# Tuning a nanobody against a DUF4440 domain-containing protein

The target is a DUF4440 domain-containing protein from Gammaproteobacteria, and the binder is a nanobody.

Target sequence: MSEILESEIREQEDNLRRAMLSSDIARLDQALAENLIFTNHLGQRVDKCMDLEAHKAGLLRLTSIELSGQRILVSGQNTAVVSVKADIEGTYSGHPAGGRFAFTRVWSKDSGQWQVIAAHSGIVA

Starting nanobody: QVQLVESGGGLVQAGGSLRLSCAASGNFYYDNTIGWYRQTPGSQRELVATIRNPLYFYAGNTNYVDSVKGRFTISGDNAKNTVYLQMSSLKPEDTAVYYCNLRLFNVVRREEYDYWGQGTQVTVSS

Folding the sequences together gives this model.
Amino acid sequence: MSEILESEIREQEDNLRRAMLSSDIARLDQALAENLIFTNHLGQRVDKCMDLEAHKAGLLRLTSIELSGQRILVSGQNTAVVSVKADIEGTYSGHPAGGRFAFTRVWSKDSGQWQVIAAHSGIVA
Amino acid sequence: QVQLVESGGGLVQAGGSLRLSCAASGNFYYDNTIGWYRQTPGSQRELVATIRNPLYFYAGNTNYVDSVKGRFTISGDNAKNTVYLQMSSLKPEDTAVYYCNLRLFNVVRREEYDYWGQGTQVTVSS
Repeated sequence: MSEILESEIREQEDNLRRAMLSSDIARLDQALAENLIFTNHLGQRVDKCMDLEAHKAGLLRLTSIELSGQRILVSGQNTAVVSVKADIEGTYSGHPAGGRFAFTRVWSKDSGQWQVIAAHSGIVA
Repeated sequence: QVQLVESGGGLVQAGGSLRLSCAASGNFYYDNTIGWYRQTPGSQRELVATIRNPLYFYAGNTNYVDSVKGRFTISGDNAKNTVYLQMSSLKPEDTAVYYCNLRLFNVVRREEYDYWGQGTQVTVSS
């Protein structure tokens, strides 16, 4: 059971990565919960609407996301926590937006499909 | 709306140091550039230093006018909604009113907002 759920989460994480790389609004909308709580690398709150609009408006353009060190903690049948590092390349508002980041994401299937309900990003030196 | 309050100005001898603070209150939008400008009577307001805080995947980027490089440092304290300008090796030509500026970009509304503080006087005596 845990191995099946971990496999599902690995697939969801890869789907999220690909959606971010292609700025696929429909896929991002499906993957992110309406009440998403995202705290960024500066301690600022970013909600789902801000995240989608950054992609939609062409402000955020990612050209590479290389993941490493992925850890998945499945809790019950409807919740999983992911910890992962990402080497990112891209631009935001015409400025470089790359670097090495660590993410913690909480996935929930309470809506009937896996969605991110919480996330935190931090810069890795 | 956002309010900016500068503090830390005053009179200091050449070679001395001051730290200016800019405290922000009210609604604080995420994508921002905050900075310090200065002005002497009869002159245009001059950029001194800025720090850019984009929403995504980008370490804050600082920029300085050449005349203050190596002497002034801009930094932020997100817990206090405050930005600082640490001024060292002050010269008489640094004498000016220093203004805090906050430029916000609201990603959802695609609108830019520009806020200024009231200014704080810095006087460097020779």

Everything here, structures and outcomes alike, is a computed prediction and not a laboratory measurement. Residues are numbered sequentially along each chain.

## 1. Y30F and D31L

This candidate carried two neighboring edits in the first binding loop, CDR1, and it ranked worse than the starting design, which stayed on as the template. In the template, the backbone of binder Y30 hydrogen-bonded to target Q44, while binder D31 hydrogen-bonded to target Y92 and rested against it. The model could not place the edited binder reliably, so its new contacts can't be read. A likely factor is that leucine's side chain cannot hydrogen-bond as aspartate's can.

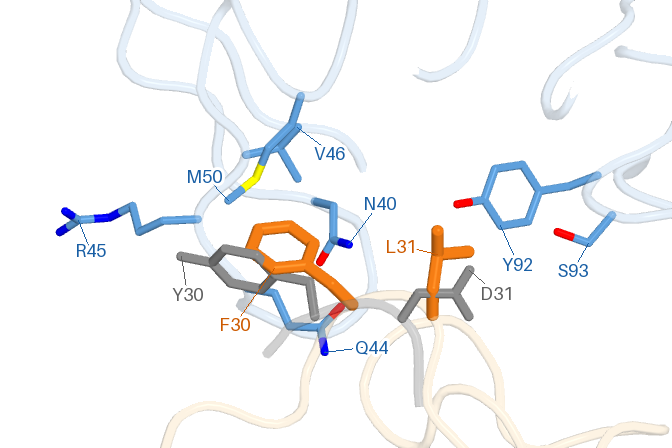
Y30F and D31L laid onto the starting design's pose, with old side chains gray, new ones orange, and target residues N40, Q44, R45, V46, M50, Y92 and S93 in blue. These views use one predicted model apiece and draw its polar contacts as dashes; the text goes by what most predictions agree on, which may be fewer bonds.

## 2. Y30V and P54R

Y30V was paired with P54R, in the second loop, CDR2. Predicted affinity was lower than the template's, so neither edit was kept. Binder P54 had lain against the ring of target Y92, and Y30 had contributed its backbone bond to target Q44. No dependable placement emerged for the candidate. Arginine is much larger than proline and charged, which may have suited the spot beside Y92 poorly, though the valine could share the blame.

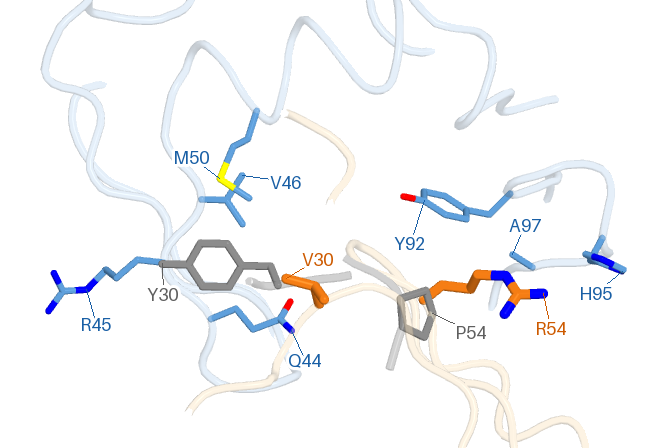
P54R and Y30V, with target residues Q44, R45, V46, M50, Y92, H95 and A97.

## 3. Y58R, V107Y and R110L

One edit fell in CDR2 and two in the third loop, CDR3. Together they were predicted to be damaging, and the template did not change. Binder Y58 had touched target H95, P96 and A97 and made a backbone hydrogen bond to H41. V107 had nestled against target E53, A54 and L59, and R110 had formed a salt bridge with E53. The binding pose became unreliable. Leucine carries no charge, so it could not replace that salt bridge, but the other two edits may have mattered as well.

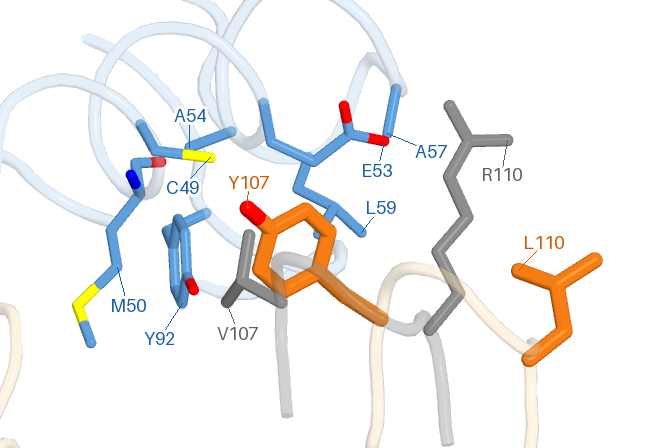
V107Y and R110L laid onto the earlier design's pose, with target residues C49, M50, E53, A54, A57, L59 and Y92.

## 4. Y30M, L55M and Y56S

With one edit in CDR1 and two in CDR2, this candidate ranked worse than the template and was set aside. Binder Y56 had been a hub: it contacted target F38, V46, D51, A54, L60 and Y92, and hydrogen-bonded to D51. L55 had held target N40 through its backbone. None of these contacts could be confirmed in the new model. Serine keeps a hydroxyl but loses the aromatic ring, so the hub probably lost most of its packing surface.

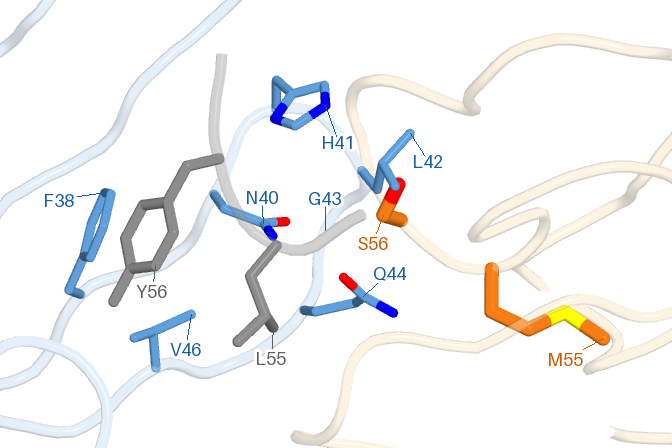
Y56S and L55M laid onto the earlier design's pose, with target residues F38, N40, H41, L42, G43, Q44 and V46.

## 5. N32L and Y58R

Here Y58R appeared again, now beside N32L in CDR1. The pair was predicted to be damaging, leaving the template as it was. Binder N32 had made only light contact with target Q44, whereas Y58 had covered target H95, P96 and A97. Once more, the model gave no pose worth trusting. Arginine's charge may be a poor match for the largely nonpolar P96 and A97, but the leucine was present too, so the cause remains open.

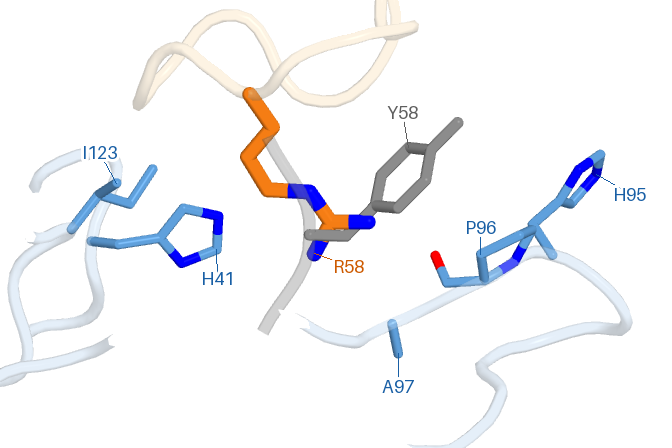
Y58R laid onto the earlier design's pose, with target residues H41, H95, P96, A97 and I123.

## 6. L55H and R110K

Predicted affinity was lower for this combination of a CDR2 edit and a CDR3 edit, and the template was retained. Binder L55 had bonded to target N40 through its backbone; R110 had paired with the negative charge of target E53 and touched A57. The modelled complex was too uncertain to show what replaced them. Lysine keeps the positive charge, so loss of charge cannot be the explanation at position 110. Swapping greasy leucine for polar histidine may have contributed.

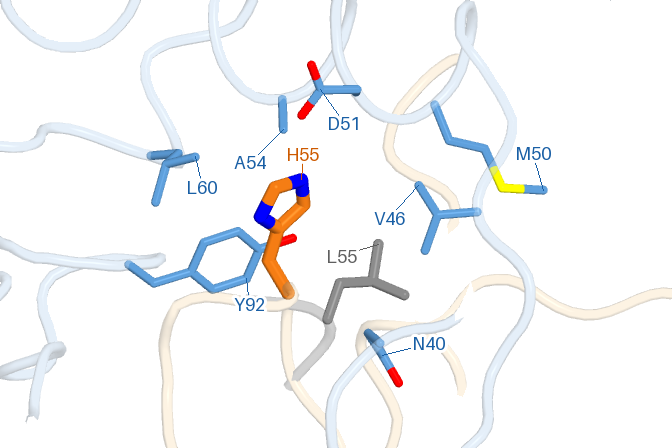
L55H, with target residues N40, V46, M50, D51, A54, L60 and Y92.

## 7. F28H and Y29D

These adjacent CDR1 edits were predicted to be advantageous, and the candidate became the new template. Both original side chains had only grazed target Q44. H28 kept that light touch, while D29 settled more firmly against Q44. Trading two aromatic residues for polar ones plausibly suits this polar patch of the target, where R45 sits next to Q44. The two edits were not tested apart.

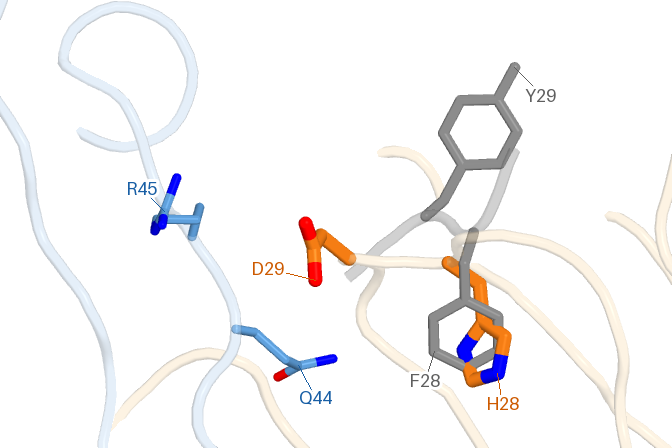
Y29D and F28H, with target residues Q44 and R45.

## 8. N32Y, P54N and Y58P

Added to H28 and D29, this trio ranked better than the template, and all three edits were carried forward. Y32 now lay against target L42, and N54 kept the contact with target Y92 that P54 had made. Binder Y58 had been touching target I123 in the template; P58 touched both I123 and F101.

Neighbors shifted too. L55 gained contact with target V46, and F57 gained Y92 and a backbone hydrogen bond to H41. In exchange, R52 lost its packing on H95, and Y56 lost its packing on V46 and D51, though it kept its hydrogen bond to D51. A compact, nonpolar proline is a reasonable match for F101 and I123, but the gain belongs to the set.

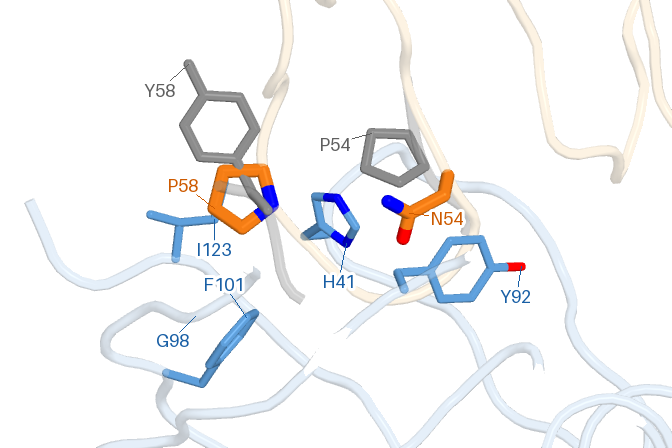
Y58P and P54N, with target residues H41, Y92, G98, F101 and I123.

## 9. Y32N, F57S and F105Y

This candidate put asparagine back at position 32 and added edits in CDR2 and CDR3. It ranked far worse, so the template kept Y32, F57 and F105. Binder F57 had been buried among target L60, L62, I88, Y92, A97, G98 and F101, while F105 had only brushed target L59. The pose could no longer be trusted. Serine is small and polar, so it would probably leave much of that nonpolar pocket empty, although the other edits may have added to the damage.

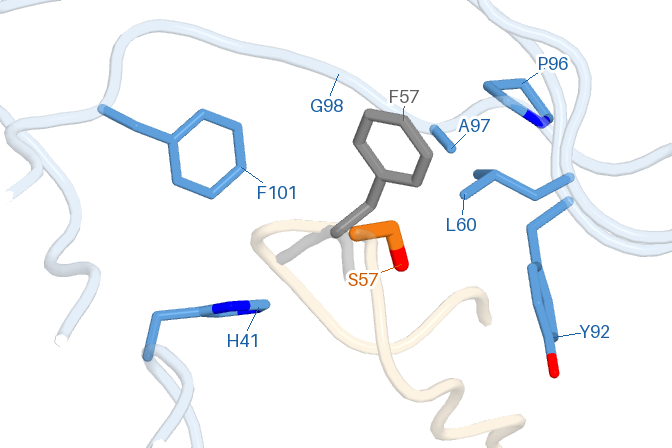
F57S, with target residues H41, L60, Y92, P96, A97, G98 and F101.

## 10. D31N and Y56N

Predicted affinity was far lower with these two edits, one in CDR1 and one in CDR2, and neither was kept. Binder D31 had bonded to and rested on target Y92. Y56 had hydrogen-bonded to target D51 and packed on A54, L60 and Y92. The model lost its grip on how the candidate would sit. Asparagine is polar but has no aromatic ring, so it probably covered the nonpolar residues around position 56 less well; the effect of D31N cannot be separated.

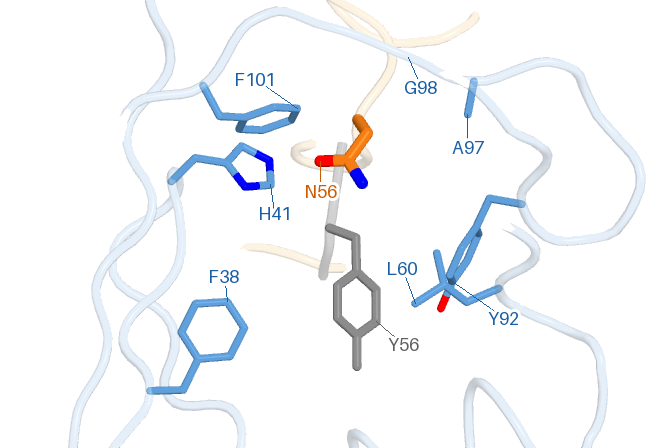
Y56N laid onto the earlier design's pose, with target residues F38, H41, L60, Y92, A97, G98 and F101.

## 11. H28L, F57M and R109K

The three edits together were predicted to be damaging, and the template stood. This time the pose was readable. L28 kept the backbone hydrogen bond to target Q44 that H28 had made, and position 109 had no steady target contact before or after. M57 kept its backbone bond to target H41 and its contacts with Y92 and A97, but lost L60, L62, I88, G98 and F101. L55 picked up Q44. Methionine is nonpolar but not aromatic, and it seems to have filled the pocket less completely.

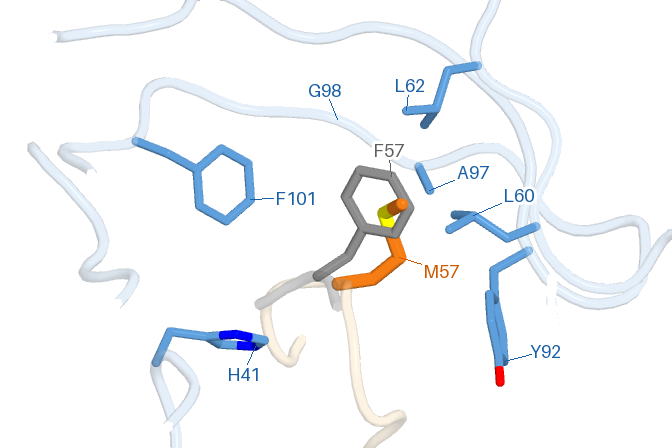
F57M, with target residues H41, L60, L62, Y92, A97, G98 and F101.

## 12. N54G, L55I and V107I

Two edits in CDR2 and one in CDR3 made a candidate that ranked far worse than the template, which was left unchanged. Binder N54 had touched target Y92, L55 had held N40 by its backbone and packed on V46, and V107 had sat against E53, A54 and L59. No credible arrangement replaced these contacts. Glycine has no side chain to offer Y92, which may be part of the reason. The two isoleucine edits are chemically mild, so the size of the drop is not well explained.

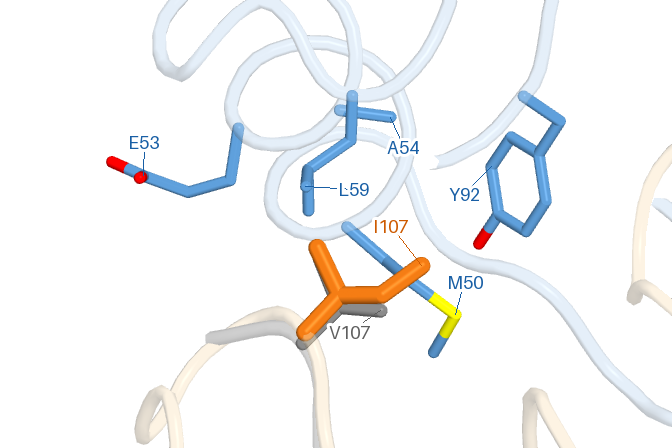
V107I, with target residues M50, E53, A54, L59 and Y92.

## 13. R52E and N106D

This pair, in CDR2 and CDR3, was predicted to be advantageous and was built into the template. The contacts offer little explanation. Binder R52 had barely reached target H95, and E52 made no steady contact; position 106 had none before or after. The one recorded gain was L55 touching target Q44. Both edits made the binder more negative, but whether that charge caused the improvement is unclear.

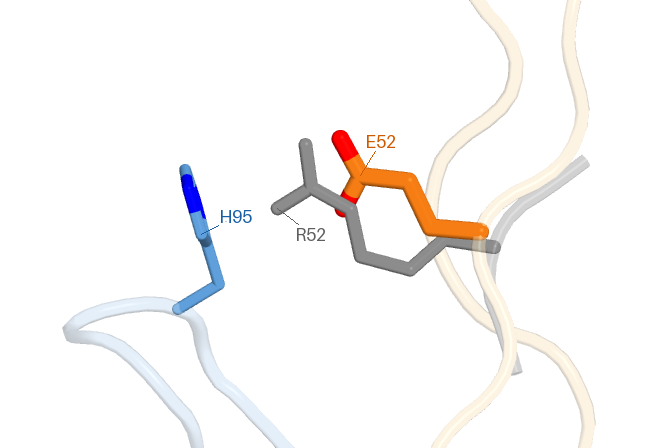
R52E, with target residue H95.

## 14. Y56L and P58E

Two CDR2 edits brought the predicted affinity far below the template's, and they were dropped. L56 still touched target D51 and L60, but the hydrogen bond to D51 and the contacts with A54 and Y92 were gone. E58 paired backbone to backbone with target G98 and kept I123, yet lost F101. Nearby, F57 lost its bond to H41 and its contacts with Y92 and A97, while E52 gained a hydrogen bond to H95. The new polar contacts apparently did not make up for the lost aromatic and nonpolar ones.

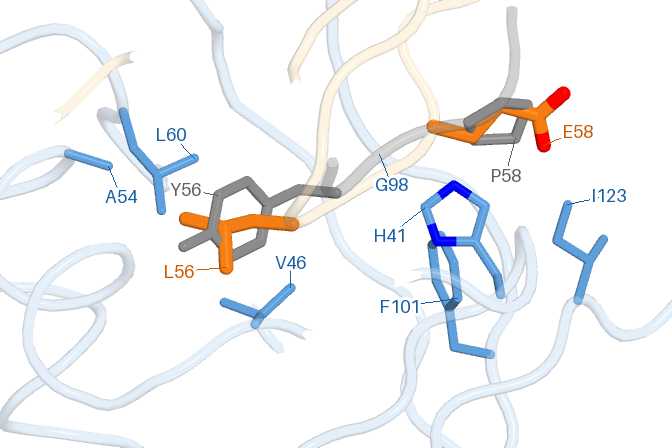
Y56L and P58E, with target residues H41, V46, A54, L60, G98, F101 and I123.

## 15. N54D and Y56W

This candidate ranked far worse, and the template kept N54 and Y56. Binder N54 had touched target Y92, and Y56 had combined its hydrogen bond to D51 with packing on A54, L60 and Y92. The edited complex could not be modelled with confidence. Tryptophan is aromatic, but it is bulkier than tyrosine and lacks the hydroxyl, so it may have fitted badly. The added charge at position 54 is another possible cause.

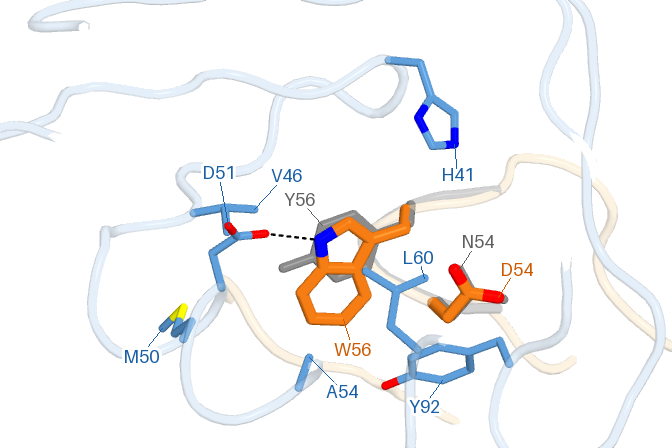
Y56W and N54D, with target residues H41, V46, M50, D51, A54, L60 and Y92.

## 16. Y30E and V107G

Joining a CDR1 edit to a CDR3 edit was predicted to be severely damaging, so the template went forward unaltered. E30 kept the backbone hydrogen bond to target Q44. G107, by contrast, lost the contacts V107 had made with E53 and L59. The rest of CDR3 suffered as well: V108 let go of target C49 and M50, and R110 lost its salt bridge with E53. Glycine has no side chain to pack and is flexible, which may have loosened the loop.

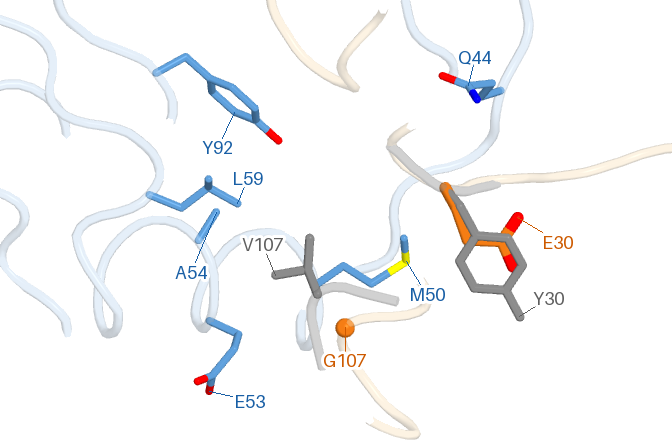
V107G and Y30E, with target residues Q44, M50, E53, A54, L59 and Y92.

## 17. Y32M and V108L

Predicted affinity was lower with these edits in CDR1 and CDR3, and the template again stayed in place. Binder Y32 had lightly touched target L42 and Q44; M32 kept only the touch on L42. V108 had packed on target C49 and M50, and L108 kept just C49. Leucine is nonpolar like valine but larger, so shape may matter here more than greasiness.

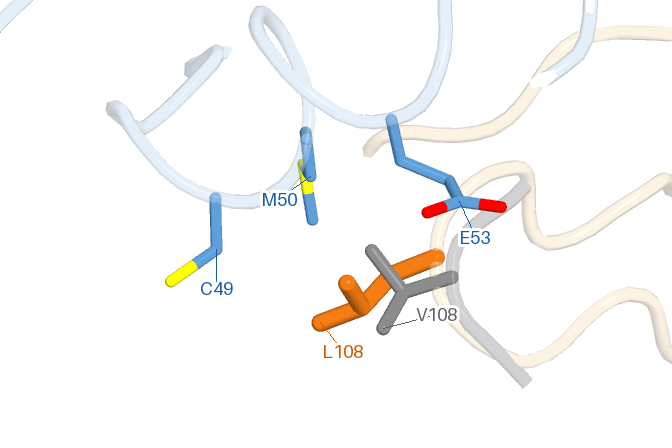
V108L, with target residues C49, M50 and E53.

## The final design

The overall best was the design from trial 13, which combined F28H, Y29D, N32Y, R52E, P54N, Y58P and N106D. It ranked far better than the start, with moderate confidence in its predicted interface.

Final nanobody: QVQLVESGGGLVQAGGSLRLSCAASGNHDYDYTIGWYRQTPGSQRELVATIENNLYFPAGNTNYVDSVKGRFTISGDNAKNTVYLQMSSLKPEDTAVYYCNLRLFDVVRREEYDYWGQGTQVTVSS

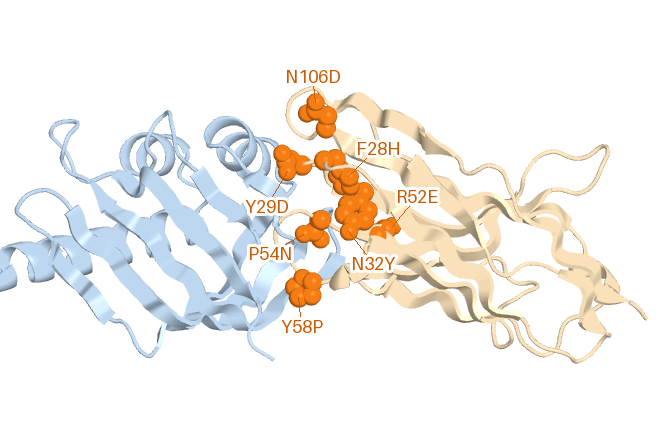
The whole final complex, with the target pale blue, the binder pale orange, and the side chains that differ from the start shown as orange spheres.

## What this target wants from a binder

The predictions favor a CDR2 that fills a nonpolar, partly aromatic pocket. Position 57 wants phenylalanine, set among target L60, L62, I88, Y92, A97, G98 and F101; candidates with serine or methionine there ranked worse. Position 56 wants tyrosine, which pairs a ring with a hydrogen bond to target D51. Serine, asparagine, leucine and tryptophan all appeared in losing candidates. Position 58 favors proline against F101 and I123, and charged arginine or glutamate is best avoided. Leucine at 55 and asparagine at 54 look worth keeping.

In CDR1, the predictions favor polar residues at 28 and 29 near target Q44 and R45, aspartate at 31 beside Y92, and tyrosine at 32 near L42. In CDR3, they favor valine at 107 and 108, with arginine at 110 facing target E53. Glycine at 107 is a particular risk.

Every candidate carried more than one edit, so these preferences are inferences about positions, not isolated effects. The benefit of acidic residues at 52 and 106 is the least explained, since neither makes a steady contact with the target.